# Substitutions in a minibinder against an Odoribacteraceae sigma-70 factor

How can a small protein cover a long surface where greasy side chains lie among charged and polar ones? It has to shield the first kind from water without stranding the second. That is the problem posed by this largely helical site on the DNA-directed RNA polymerase sigma-70 factor from Odoribacteraceae. The binder has 64 residues, arranged as two helices with a connecting loop and a tail at each end.

Target sequence: MFSEDQFMSQINRKETRAFKILFEDFYTPLVIYALRFVEEQSTAEDIVQELITDLWESPNKYASFIAFRSFLYHSVRNRCLNYLKHKEVEKRYISYTMAHANASDEDEQQEIEEEVYRLLFKAIRELPEKCKAVFELHLAGKKNEEIASTLQISILTVKSQKQKALRQLKEKMGNLFYILLFLEII

Starting binder: MLRFSRFLRRILRVLRSFRFIDEPPPPEDLRAMRQALDILRRSETPYDRMQRRHGGEFGRPPRR

Computed backbone of the complex, before any changes:
């Protein structure tokens, strides 16, 4: 179970297990956020990795999880914008990006979206292996019959593994899971 | 009002398809989910690289 106070204490002490959590739970949402600014996945990953390296080497302490999360996202945004400046990107694009990146309403929307990513990807990573196998074949475009044939299990077992996976996601995400799945997402 | 990014909406549609529809999701939605999962799977590599660089001391104050 994730404790924000325990995590922040561990971060401020630069403990290995806190930095492992940083990579397991926050790396992916931060990279996805960086992709809003830079086009290349490798560049986005480099920016986030450099941020985490600098965090480990910094003497800074953070007062709360909210302050720390805000620091992470603002730092990623700033590093992405600096990268764009050094790459001689069109001045118009930089000005537009900087103006929209500083809107406070957008910061609140990003924080909500980050929490969705964090909870979702943590839940997917924690799925039992049989559930993951079914899910990965779904991502390969396979229907239930094809999944059953590939894994050499019954179609009933495929459906059972799907339901088990969805229960695990629901348990990790609570009511947010139902809101996300039942809304028509534009 | 909540407005999700295009990327997140694509990921959520893949999950909706997994729950409700026995048909393949659109290619763009599959690509977004696979990209996210690739990033997640590769998240161990940057951690391991940093551990090797710091001689297993990552998560402790750097030595002078």
């Amino acid at each position: 179970m994730f404790s924000e106070d325990q995590f922040m204490s561990q971060i401020n002490r630069k403990e290995t297990r806190a930095f492992k959590i940083l990579f397991e739970d926050f790396y992916t949402p931060l990279v996805i956020y960086a992709l809003r600014f830079v086009e290349e996945q490798s560049t986005a990953e480099d920016i986030v990795q450099e941020l985490i390296t600098d965090l480990w080497e910094s003497p800074n302490k953070y007062a709360s999880f909210i302050a720390f999360r805000s620091f992470l996202y603002h730092s990623v945004r700033n590093r992405c914008l600096n990268y764009l400046k050094h790459k001689e990107v069109e001045k118009r694009y930089i000005s537009y990006t900087m103006a929209h990146a500083n809107a406070s309403d957008e910061d609140e929307q990003q924080e909500i979206e980050e929490e969705v990513y964090r909870l979702l990807f943590k839940a997917i990573r924690e799925l039992p292996e049989k559930c993951k196998a079914v899910f990965e074949l779904h991502l390969a475009g396979k229907k239930n019959e094809e999944i059953a044939s590939t894994l050499q299990i019954s179609i009933l077992t495929v459906k059972s593994q799907k339901q088990k996976a969805l229960r695990q996601l629901k348990e990790k995400m609570g009511n947010l899971f139902y809101i996300l799945l039942f809304l028509e997402i534009i | 009002m909540l407005r999700f990014s295009r990327f997140l909406r694509r990921i959520l549609r893949v999950l909706r398809s997994f729950r409700f529809i026995d048909e393949p999701p659109p290619p763009e939605d599959l690509r977004a989910m696979r990209q996210a999962l690739d990033i997640l799977r590769r998240s161990e590599t940057p951690y391991d690289r940093m551990q090797r660089r710091h001689g297993g001391e990552f998560g402790r104050p750097p030595r002078r």

All structures and effects here come from a structural model, so they are plausible predictions that no experiment has checked. Each mutant is made from, and compared with, the parent, meaning the top-ranked design at that point.

## 1. F20Y

Binder Phe20, in the first helix, only grazes target Leu181. Replacing it with tyrosine is predicted to leave binding about the same, and the parent stays. Tyr20 finds no lasting partner, while the distant binder Met50 gains contact with target Gln49. The added hydroxyl appears to have little to do here.

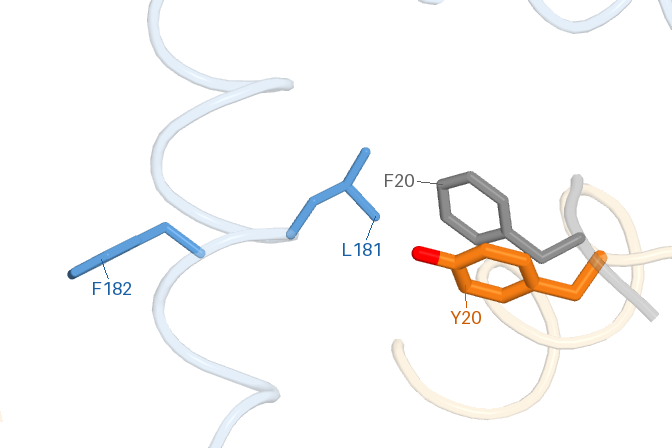
F20Y near target Leu181 and Phe182, with the old side chain in gray, the new one in orange and target residues in blue. Throughout, dashed lines are the polar contacts of just the one model drawn; the text follows the consensus of the predictions, so the two can differ.

## 2. D22L

In the connecting loop, binder Asp22 rests against target Asn144 and hydrogen-bonds to its backbone. Leucine here is predicted to diminish binding sharply and is not kept. The model cannot place this mutant reliably, so its contacts are unknown. One possibility is that a larger, greasy side chain fits poorly against this polar target loop.

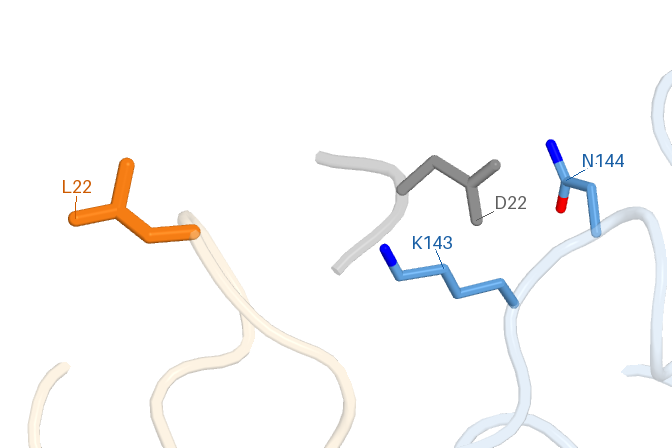
D22L laid onto the parent's pose, beside target Lys143 and Asn144.

## 3. D22Q

Glutamine puts a longer, neutral amide where binder Asp22 meets the backbone of target Asn144. This mutant is far less likely to bind, by the model, and Asp22 stays. Its placement is also uncertain. Since glutamine is polar and can form hydrogen bonds, the trouble it shares with leucine may be the room it needs.

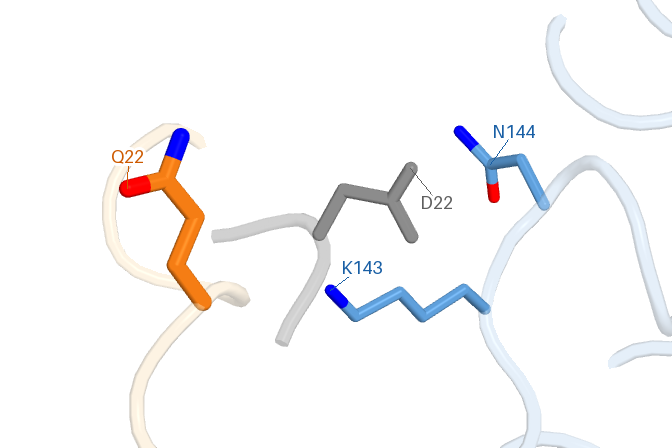
D22Q superimposed on the parent's pose, with target Lys143 and Asn144.

## 4. P62L

Pro62, in the binder's C-terminal tail, lies against target Trp56 and Glu57. Leucine is expected neither to help nor to hurt, so the parent stands. Leu62 keeps only the Trp56 contact, and the backbone of binder Gly59 gains a hydrogen bond to target Thr16. The tail apparently does not need proline's rigidity here.

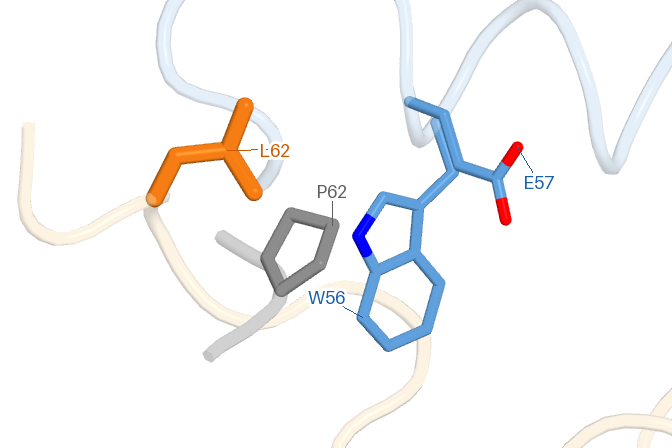
P62L near target Trp56 and Glu57, with the parent laid onto the new pose.

## 5. F7I

Binder Phe7, early in the first helix, sits against target Ile32 and Tyr117. With isoleucine there, the design is predicted to bind worse and is set aside. No dependable arrangement of the complex emerges. Isoleucine is still hydrophobic, but its shorter, β-branched shape may fail to span the surface that the flat ring covers.

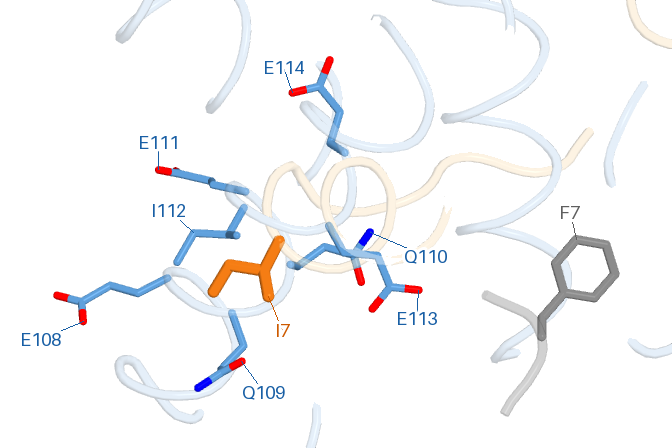
F7I laid onto the parent's pose, alongside target residues Glu108 through Glu114.

## 6. R16M+F18Y

Both substitutions fall in the binder's first helix. Arg16 brushes target Leu181 and Glu184. Phe18 nestles among target Val134, Phe135, His138, Lys162, Ala165 and Leu166, with its backbone hydrogen-bonded to His138. Together the substitutions are expected to hurt, and neither is retained. The mutant's position on the target is unresolved. Burying a tyrosine hydroxyl in a largely nonpolar pocket could be costly, but that cannot be separated from the loss of the arginine.

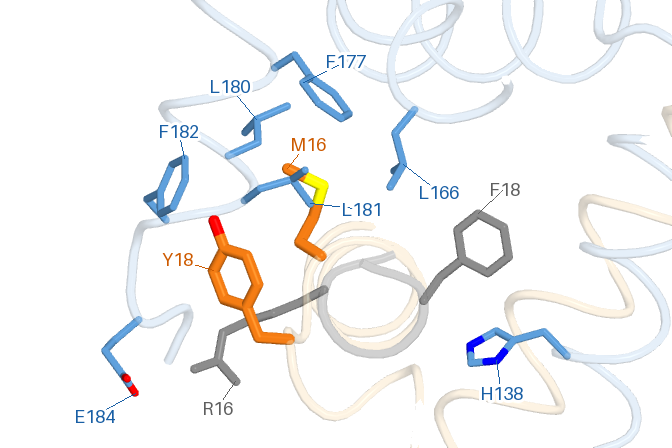
R16M+F18Y laid onto the parent's pose, with target residues including His138, Leu166, Leu181 and Glu184.

## 7. L30A

Binder Leu30, near the start of the second helix, leans on target Leu139. Shortening it to alanine is predicted to boost binding greatly, and this mutant becomes the parent.

Ala30 scarcely reaches Leu139, but other contacts shift. Binder Val14 now meets target Phe135, binder Met33 reaches target Ile124, and the backbone of binder Gly59 hydrogen-bonds to target Thr16. Binder His54 loses contact with target Trp56. The small, helix-favoring residue may let both helices settle more comfortably against the target's hydrophobic surface.

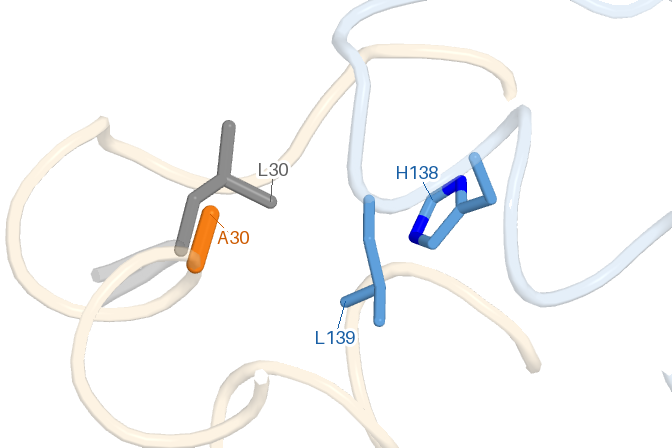
L30A beside target His138 and Leu139.

## 8. R42F

Arg42, in the binder's second helix, forms a salt bridge with target Glu45. The phenylalanine mutant is about as likely to bind as the parent, by the model, and is not adopted. Phe42 has no stable partner, while binder Phe4 picks up target Ile112. The salt bridge may be worth little, as is common where water competes for the charges.

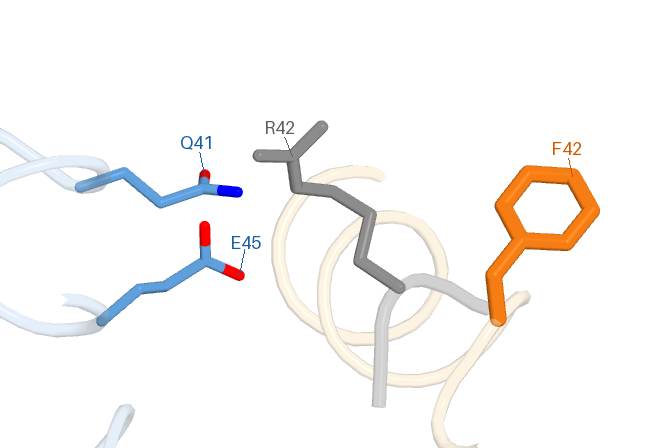
R42F with target Gln41 and Glu45.

## 9. M50Q

Farther along the second helix, binder Met50 touches target Phe23, Gln49 and Thr53. Glutamine is predicted to diminish binding, so methionine remains. Gln50 holds none of those contacts steadily. Binder Pro46 also loses target Gln49, and binder Gly59 loses its hydrogen bond to target Thr16. As the two side chains are similar in length, the likely cause is that an amide prefers water to the patch that methionine covers.

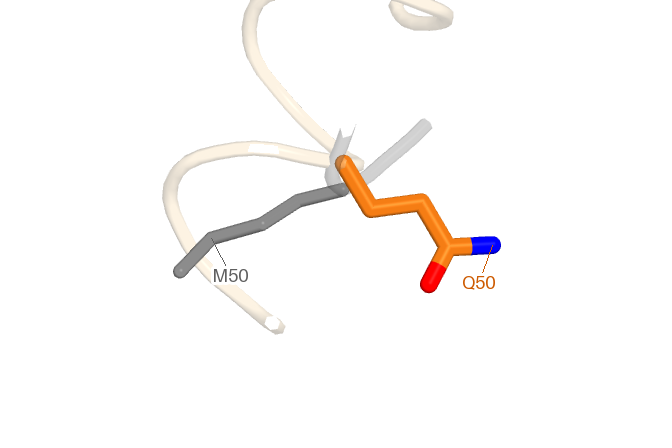
M50Q with the parent laid onto the new pose and no target residue near enough to draw.

## 10. L2D

Leu2, in the binder's N-terminal tail, makes a hydrophobic contact with target Ile112. The aspartate mutant is predicted to bind far worse and is dropped. Asp2 does not engage the target, and the backbone hydrogen bond from binder Leu8 to target Tyr117 disappears. A carboxylate is a poor partner for isoleucine, and the acidic target stretch around Glu113 may repel it as well.

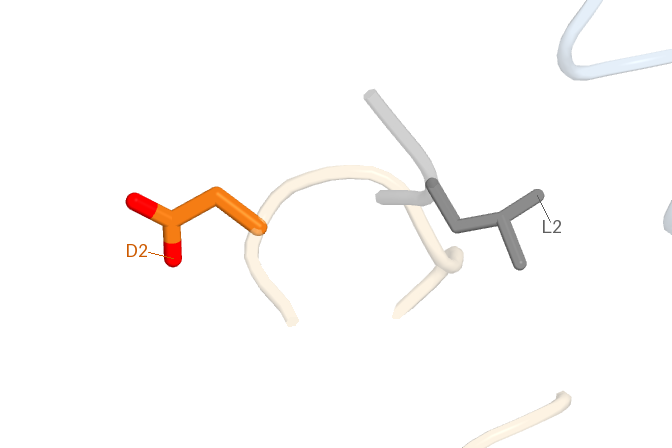
L2D with the parent superimposed on the new pose and no target residue within drawing range.

## 11. D38E

Binder Asp38, in the second helix, hydrogen-bonds to target Gln41. Lengthening it to glutamate is expected to make little difference, and the parent is unchanged. Glu38 only skims Gln41. Binder Ala30 gains contact with target Leu139, and target Thr53 trades binder Met50 for binder Phe58. The original hydrogen bond seems either minor or offset by these shifts.

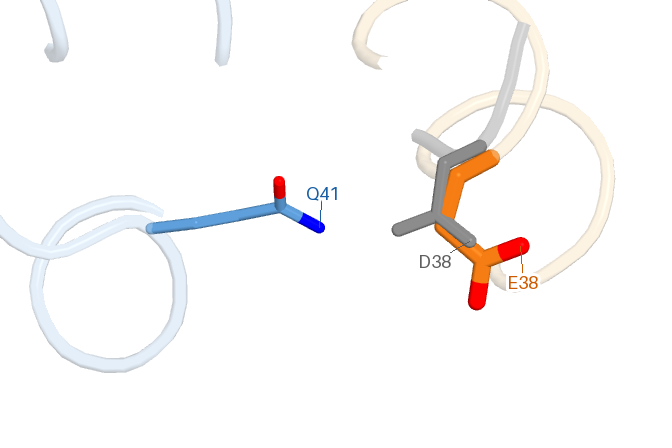
D38E next to target Gln41.

## 12. D22G

In the current parent, binder Asp22 lies against target Lys143 and Asn144 and still hydrogen-bonds to the Asn144 backbone. Glycine removes the side chain altogether. Predicted binding is about level, and Asp22 is retained.

Gly22 makes only glancing contact with target Lys143, Asn144 and Lys162. Binder Met50 and His54 gain target Ile52 and Trp56, respectively, while binder Leu8 and Gly59 lose backbone hydrogen bonds to target Tyr117 and Thr16. The aspartate's hydrogen bond thus looks dispensable, which points to bulk as the problem with leucine and glutamine, although those were made in an earlier parent.

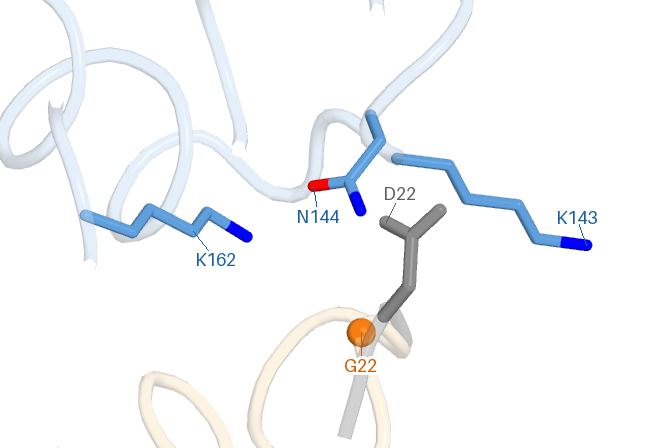
D22G near target Lys143, Asn144 and Lys162.

## 13. R19F

Binder Arg19, late in the first helix, runs alongside target Leu166 and Leu181. Phenylalanine is expected to help, and the substitution is carried forward in a new parent.

Binder Phe19 settles against target Ala165, Leu166, Leu169 and Phe177. Its neighbor Phe18 gives up target Ala165 and Leu166 but gains a backbone hydrogen bond to target Lys162. Binder Phe20 now reaches target Leu166 and Phe182, while binder Met33 loses target Ile124. This nonpolar patch probably accepts a hydrocarbon more readily than a charged group that must stay hydrated.

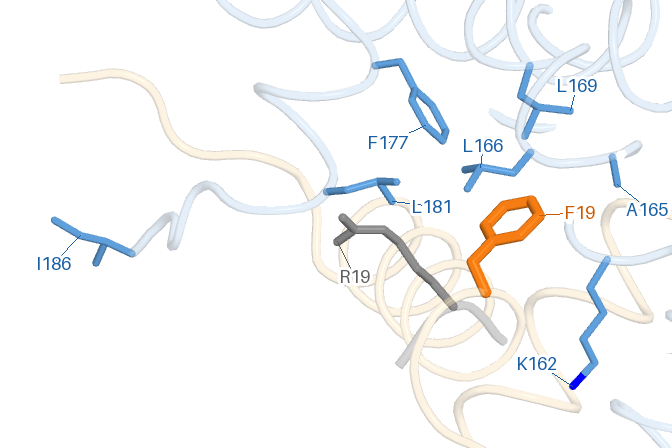
R19F among target residues including Ala165, Leu166, Leu169 and Phe177.

## 14. F58L

In the C-terminal tail, binder Phe58 contacts the target's Phe19, Ile52 and Trp56. Leucine leaves predicted binding much as it is, and the parent holds. Of these partners Leu58 keeps only Trp56, but its backbone hydrogen-bonds to target Thr16, and binder Tyr47 takes up the target's Phe19. These gains may compensate for the missing ring.

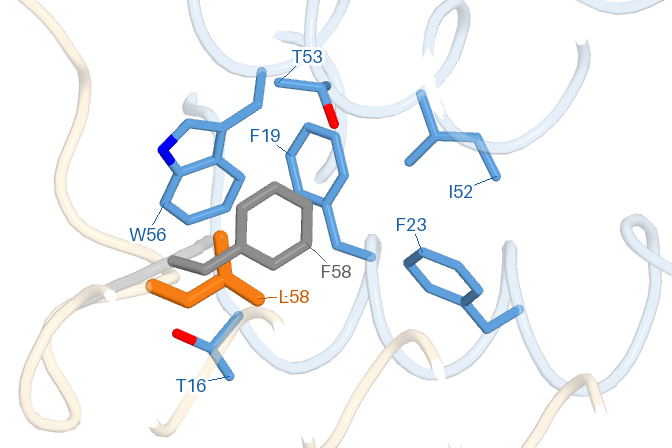
F58L with target residues including Thr16, Phe19, Ile52 and Trp56.

## 15. P61V

Binder Pro61, in the same tail, has only a faint contact with target Lys14. By the model, valine makes binding neither more nor less likely, so proline stays. Val61 has no persistent partner, and far away binder Arg16 gains contact with target Glu184. The position is probably too peripheral for this change to matter.

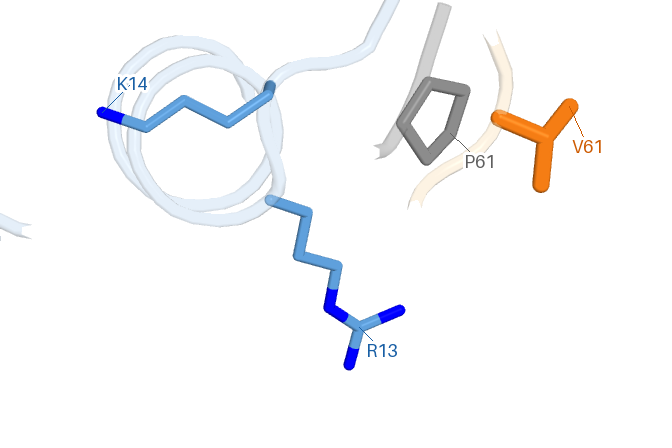
P61V near target Arg13 and Lys14.

## 16. F19L

Binder Phe19 covers target Ala165, Leu166, Leu169 and Phe177 from the first helix. The leucine mutant is predicted to bind about equally well, and the parent keeps phenylalanine. Leu19 touches the same target residues, suggesting that this patch asks for hydrophobic bulk and has no special need for an aromatic ring.

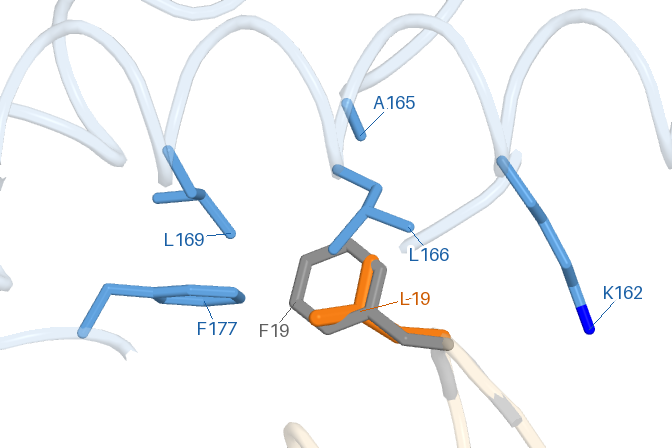
F19L among target Lys162, Ala165, Leu166, Leu169 and Phe177.

## 17. S43T

Ser43, midway along the binder's second helix, touches target Tyr27 and hydrogen-bonds to target Arg125. Threonine is expected to have no appreciable effect and is not taken up. Thr43 maintains neither interaction, while the backbone of binder Gly59 gains a hydrogen bond to target Trp56. The serine's contacts seem to contribute little on balance.

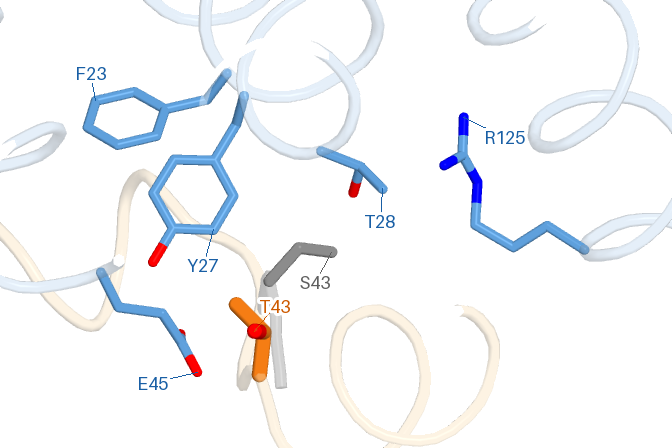
S43T with target Phe23, Tyr27, Thr28, Glu45 and Arg125.

## 18. P46A+Y47K

These residues are neighbors in the binder's second helix. Pro46 sits against target Phe23, Tyr27 and Gln49, and Tyr47 against target Lys20 and Phe23. The pair of substitutions is predicted to boost binding, and both enter the parent.

Ala46 keeps the proline's partners, Lys47 keeps only target Phe23, and the backbone of binder Phe58 gains a hydrogen bond to target Thr16. These contacts do little to explain the gain. Alanine may steady the helix by supplying the backbone NH that proline lacks, but neither substitution is tested alone, so neither can be given the credit.

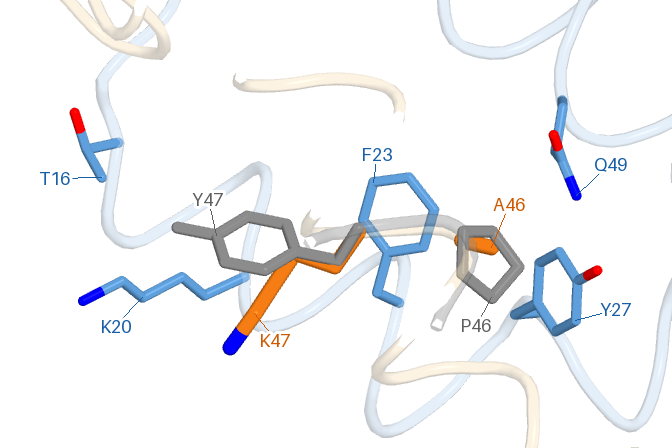
P46A+Y47K beside target Thr16, Lys20, Phe23, Tyr27 and Gln49.

## The resulting design

The best design overall carries R19F+L30A+P46A+Y47K. It is predicted to bind far better than the starting binder, and its interface is modelled with confidence.

Final binder: MLRFSRFLRRILRVLRSFFFIDEPPPPEDARAMRQALDILRRSETAKDRMQRRHGGEFGRPPRR

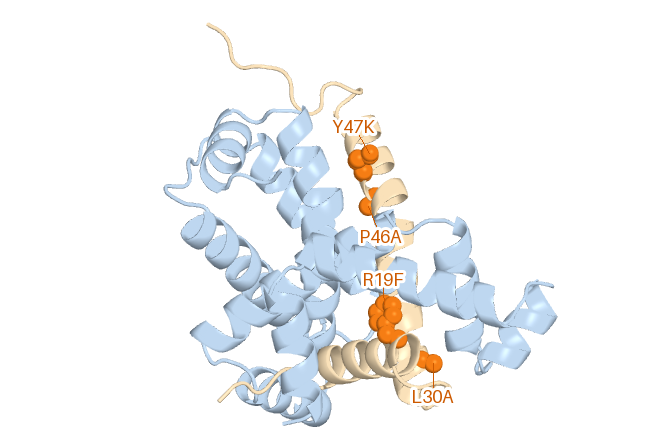
The whole final complex, with the target in pale blue, the binder in pale orange and side chains that differ from the start as orange spheres.

## What this target wants from a binder

The predictions favor hydrophobic anchors spread along the whole site. These include binder Leu2 on target Ile112, binder Phe7 on target Ile32 and Tyr117, and binder Met50 by target Phe23 and Ile52. Binder position 19 takes either phenylalanine or leucine against target Ala165, Leu166 and Leu169. Binder Phe18 occupies the pocket by target Phe135 and His138, though it is never varied alone. Binder Leu8, Leu15, Met33, Ile39 and Leu40 also cover nonpolar surface in the model, but their importance is untested.

Between the anchors, the predictions lean toward small residues: alanine at binder position 30, opposite target Leu139, and aspartate or glycine at position 22, by target Asn144. Binder Ala46 and Lys47 are favored as a pair. The polar contacts at binder positions 38, 42 and 43 can each be given up at little predicted cost, and tail positions 58, 61 and 62 tolerate the nonpolar replacements tried.

In the binder, the predictions argue against leucine or glutamine at position 22, a negative charge at 2, a polar amide at 50, isoleucine in place of the ring at 7, and the combination R16M+F18Y.